An arginine stands in the middle of the mostly helical site considered here, on a HEPN domain-containing protein from Bacillales. Its charged tip can pair with an acid, while its long stem offers a surface to pack against. The binder is a 119-residue nanobody (VHH). All structures and outcomes below reflect how a computational model sees the interface, and none comes from a laboratory measurement.

Target sequence: MSTDDEIRWRQIFDNYEKAFQELKKHKDTAFDSNLQKAGYIHYFEVALEFAERVMYAYLDAKGHSADTPRKAVKELSKLGIIQNPQTWFKAQNRRKLPLYIHKNDKLFDELIIDIDGTYLPELELFWETLNQVK

Starting nanobody sequence: EVQLVESGGGLVQAGGSLRLSCAASGFTFSDFPMYWYRQAPGKQRVVVASIMTSGFTLYSNSVKGRFTISRDNAKNTVYLQMNSLKPEDTAVYYCAREKTPFSTEIGHWGQGTQVTVSS

Residues are numbered sequentially along each chain, without an antibody numbering scheme. In the starting complex, the central arginine, target R53, forms a salt bridge with binder E98 and lies against binder P33 and T104. In the nanobody's CDR2 loop, T53 and S54 hydrogen-bond to target E49, while M52, F56 and L58 gather around target F50. In CDR3, F102 rests on target Y56 and the loop from D67 to P69. Each mutant carries one substitution and is compared with the parent, meaning the best design up to that point.

## Mutant 1: position 103

The mutant with S to G at position 103 is predicted to have lower affinity than the parent. In the parent, this CDR3 serine only grazes target R53 and D60, and with glycine the model cannot place the nanobody reliably. Such light contacts do not explain the loss, although glycine may make the loop more flexible and so more costly to order. Serine is retained.

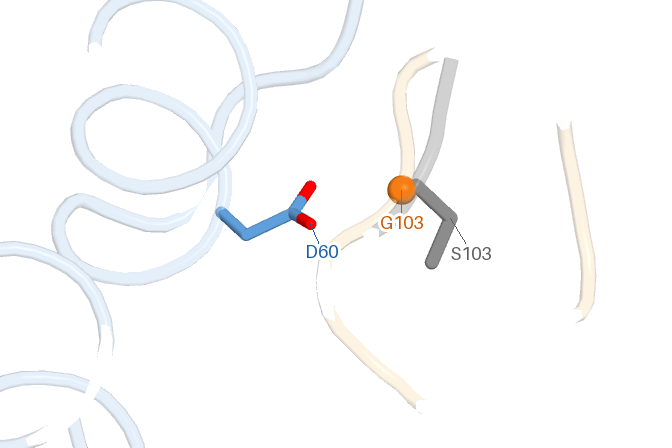
Close-up of S to G at position 103 near target D60, with the mutant laid onto the parent's pose, the old side chain in gray, the new one in orange and the target in blue. Dashes in these pictures mark polar contacts in a single prediction; some don't hold up in repeat predictions, and the text doesn't count them.

## Mutant 2: position 54

Between the parent and the mutant with S to F at position 54, the better predicted binder is the parent. Its S54, in CDR2, makes backbone and side-chain hydrogen bonds with target E49, whereas the mutant has no dependable bound structure. Phenylalanine removes the hydroxyl and adds a large ring, so lost hydrogen bonding and crowding are both plausible causes. The substitution is dropped.

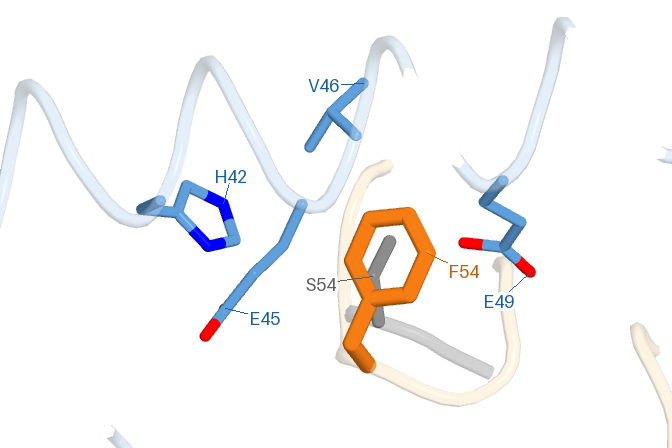
Close-up of S to F at position 54, laid onto the parent's pose, with target H42, E45, V46 and E49.

## Mutant 3: position 54

For S to L at position 54, the computed result is a loss of binding relative to the parent. Leucine has no side-chain donor to replace the serine's hydrogen bond to target E49, and the mutant's placement is uncertain. A nonpolar group, even one more flexible than an aromatic ring, is probably a poor neighbor for this carboxylate. The parent is unchanged.

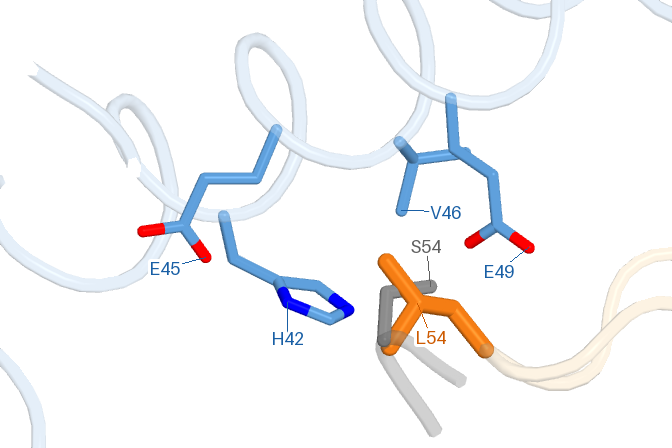
Close-up of S to L at position 54, with target H42, E45, V46 and E49.

## Mutant 4: position 105

Carrying E to K at position 105, the nanobody is expected to attach to the target more firmly. The parent's glutamate, in CDR3, merely brushes target R8, while the lysine forms a salt bridge with target D5. The gain plausibly comes from turning a nearly idle side chain into a long, positive one that reaches an acidic partner. This mutant becomes the parent.

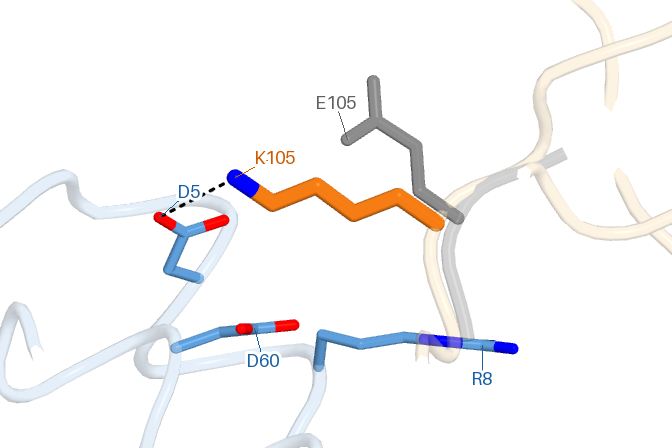
Close-up of E to K at position 105, with target D5, R8 and D60.

## Mutant 5: position 105

With K to N at position 105, the modelled interaction loses a great deal of strength against the parent. The lysine that paired with target D5 is gone, and no well-defined complex emerges. Asparagine can donate hydrogen bonds, but its short, neutral side chain may be unable to span the distance to that aspartate. Lysine stays.

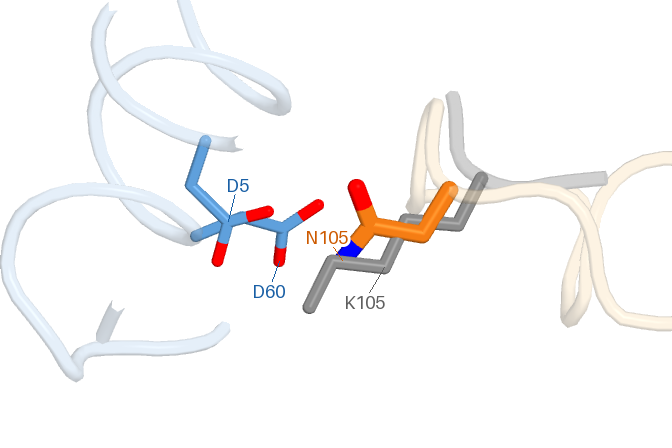
Close-up of K to N at position 105, with target D5 and D60.

## Mutant 6: position 104

The substitution T to I at position 104 is predicted to make a far looser binder. In the parent, this CDR3 threonine nestles among target I12, R53 and A57 and makes a backbone hydrogen bond with target R8. The isoleucine mutant cannot be positioned with confidence. Both residues branch at the beta carbon, so the added bulk or the missing hydroxyl is the likelier problem. Threonine is kept.

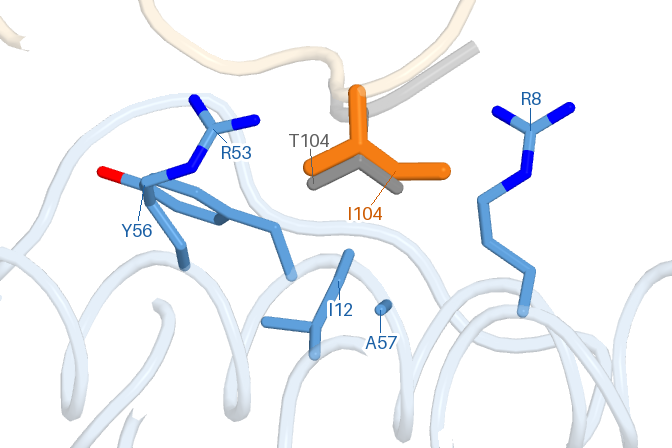
Close-up of T to I at position 104, with target R8, I12, R53, Y56 and A57.

## Mutant 7: position 102

The prediction classes F to R at position 102 as strongly affinity-lowering. Binder F102 lies across target Y56, on a helix, and target D67, T68 and P69, in a loop. With arginine, the model settles on no trustworthy arrangement. A flat, nonpolar ring suits tyrosine and proline surfaces, and a flexible, charged chain probably covers them poorly, even with an aspartate nearby. The parent stands.

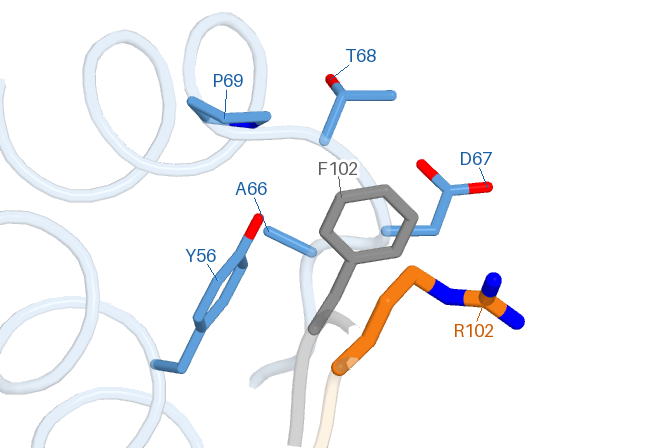
Close-up of F to R at position 102, with target Y56, A66, D67, T68 and P69.

## Mutant 8: position 98

Of the parent and the mutant with E to D at position 98, the mutant is by far the better predicted binder. This CDR3 residue forms a salt bridge with target R53 both before and after the substitution, so the contacts alone do not account for the gain. Aspartate is shorter by one methylene group, and it may hold the same charge at a better distance or give up less freedom on binding. D98 is carried forward with K105.

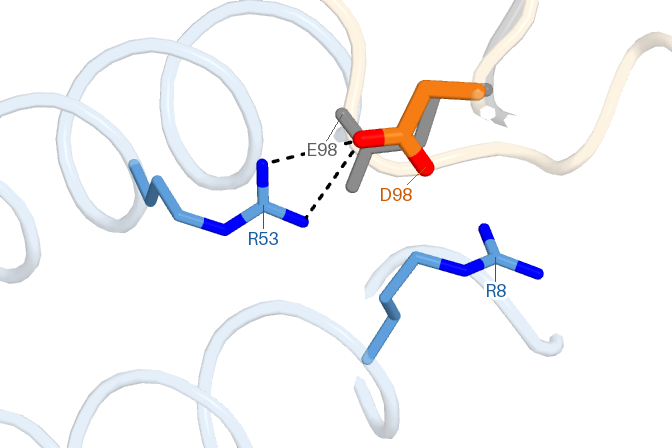
Close-up of E to D at position 98, with target R8 and R53.

## Mutant 9: position 105

For K to H at position 105, computed binding is about level with the parent. In the current parent, K105 forms salt bridges with target D5 and D60, but also lies against target R8, close to a like charge. Histidine keeps the packing against R8 and hydrogen-bonds to D5. Being mostly neutral, it may shed repulsion along with attraction, which suggests that engaging D5 matters more than a full positive charge. The parent keeps its lysine.

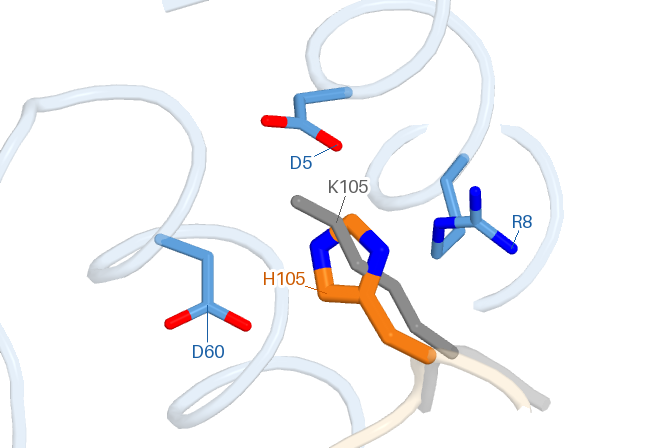
Close-up of K to H at position 105, with target D5, R8 and D60.

## Mutant 10: position 53

With T to R at position 53, the nanobody is expected to hold the target more firmly. Binder T53, in CDR2, makes backbone and side-chain hydrogen bonds with target E49, and the new arginine keeps only the backbone bond. No added contact explains the improvement, though longer-range attraction to the glutamate may contribute. This mutant becomes the parent, so both chains now have an arginine numbered 53.

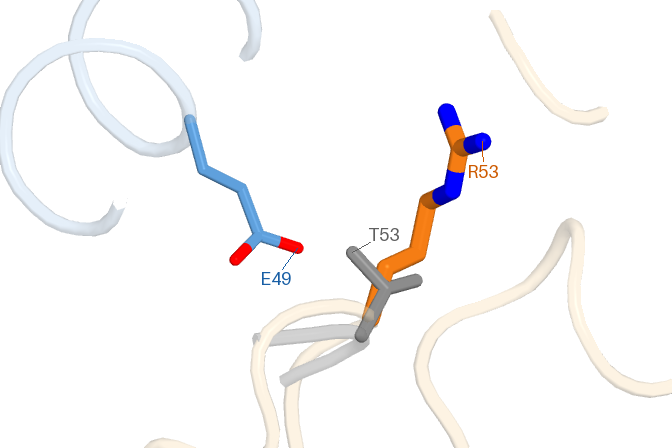
Close-up of T to R at binder position 53, with target E49.

## Mutant 11: position 52

The modelled interaction weakens sharply with M to E at position 52. The parent's methionine, in CDR2, rests against target E49 and F50. Glutamate still touches both and adds packing and a salt bridge with target R53, but brings its negative charge close to E49. Binder S103, T104 and K105 also pick up contacts with target D60. The cost of burying a carboxylate beside another acid and an aromatic ring presumably outweighs these additions. Methionine is retained.

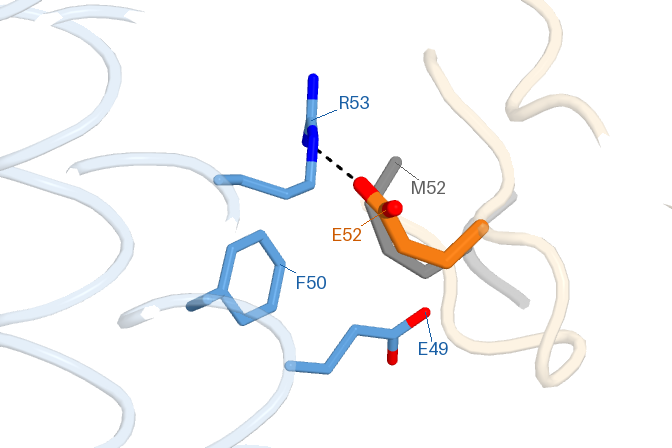
Close-up of M to E at position 52, with target E49, F50 and R53.

## Mutant 12: position 104

The substitution T to W at position 104 is expected to give a much looser binder than the parent. Here the threonine hydrogen-bonds to target R8 and fits against target I12, R53 and A57, while the tryptophan mutant yields no reliable binding mode. An indole ring is probably too large for a space that suits a small, partly polar residue. The substitution is not kept.

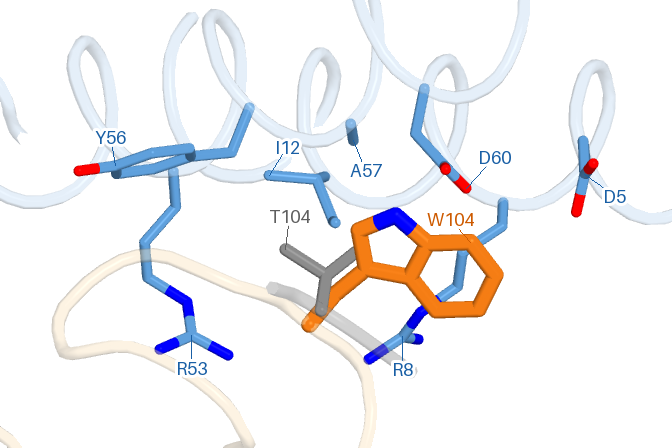
Close-up of T to W at position 104, with target D5, R8, I12, R53, Y56, A57 and D60.

## Mutant 13: position 56

The mutant with F to I at position 56 has greatly reduced predicted affinity. Either side chain at this CDR2 position contacts target V46 and F50. Elsewhere, binder S54 loses its backbone hydrogen bond with target E49, binder P33 comes against target R53, and binder S103 and T104 gain hydrogen bonds to target D60. Isoleucine may cover the hydrophobic patch less fully than the ring does, letting the nanobody shift. Phenylalanine stays.

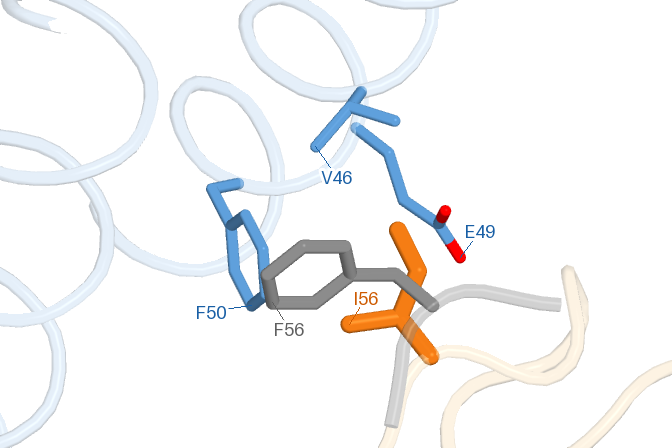
Close-up of F to I at position 56, with target V46, E49 and F50.

## Mutant 14: position 102

When F to R at position 102 is made again, now alongside binder D98 and R53, the parent is much the better predicted binder. This time the arginine has a modelled position, against target Y56 and D67, but it lacks the phenylalanine's contacts with target T68 and P69. This supports the inference that the ring's value lies in covering the helix and the loop together. The parent is unchanged.

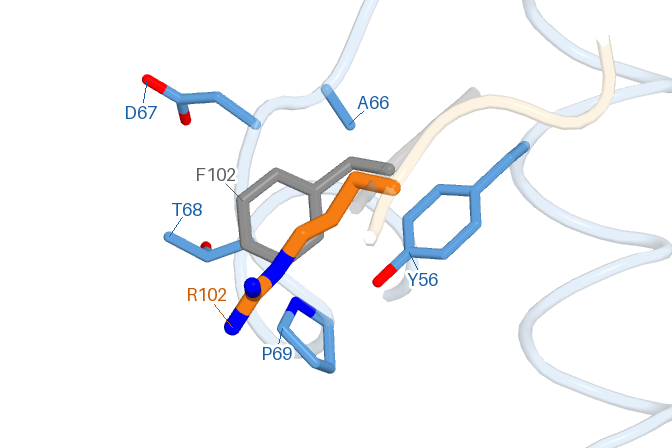
Close-up of F to R at position 102, with target Y56, A66, D67, T68 and P69.

## Mutant 15: position 54

For S to I at position 54, the computed outcome is weaker binding than in the parent. Isoleucine leans on target V46 and gives up the serine's hydrogen bonds with target E49. Binder R53 exchanges its backbone hydrogen bond with E49 for a salt bridge, and binder P33 and M52 gain packing against target R53. As with phenylalanine and leucine, nonpolar bulk seems a poor replacement for a small hydrogen-bond donor. Serine is kept.

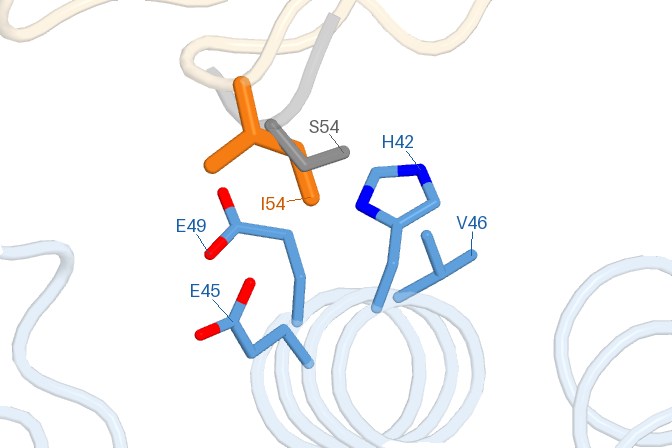
Close-up of S to I at position 54, with target H42, E45, V46 and E49.

## The final design and the target's preferences

The best design in the series is mutant 10, which combines T to R at position 53, E to D at position 98 and E to K at position 105. It is predicted to bind far better than the starting nanobody, and its interface is modelled with confidence.

Final nanobody sequence: EVQLVESGGGLVQAGGSLRLSCAASGFTFSDFPMYWYRQAPGKQRVVVASIMRSGFTLYSNSVKGRFTISRDNAKNTVYLQMNSLKPEDTAVYYCARDKTPFSTKIGHWGQGTQVTVSS

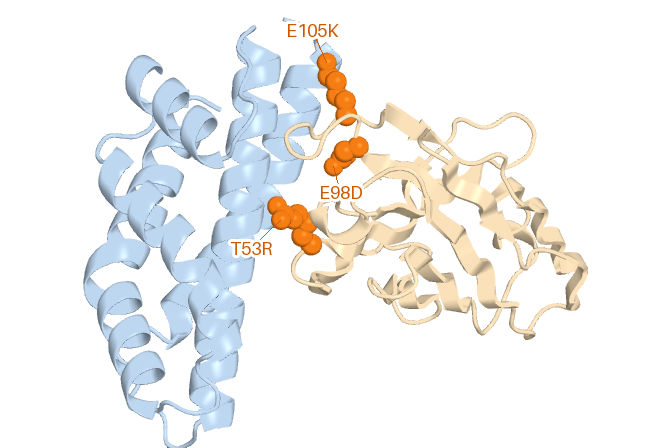
The whole final complex, with the target in pale blue, the binder in pale orange and the side chains that differ from the start as orange spheres.

The predictions favor a binder that meets target R53 with an acid at position 98, aspartate much more than glutamate. In the final model, binder Y35 also hydrogen-bonds to that arginine. Elsewhere in CDR3, they favor an aromatic ring at 102 for target Y56 and the adjacent loop, serine over glycine at 103, and a compact threonine at 104. Position 105 is best served by a side chain that engages target D5, with lysine and histidine doing about equally well.

In CDR2, the predictions favor methionine at 52 and phenylalanine at 56 around target F50, which binder L58 also contacts, although that position is not varied. Beside target E49, they prefer arginine to threonine at 53 and a small, hydrogen-bonding serine at 54. The choices they disfavor are glutamate at 52 or 105, asparagine at 105, larger nonpolar residues at 54 or 104, and replacement of the rings at 56 and 102 by isoleucine and arginine, respectively.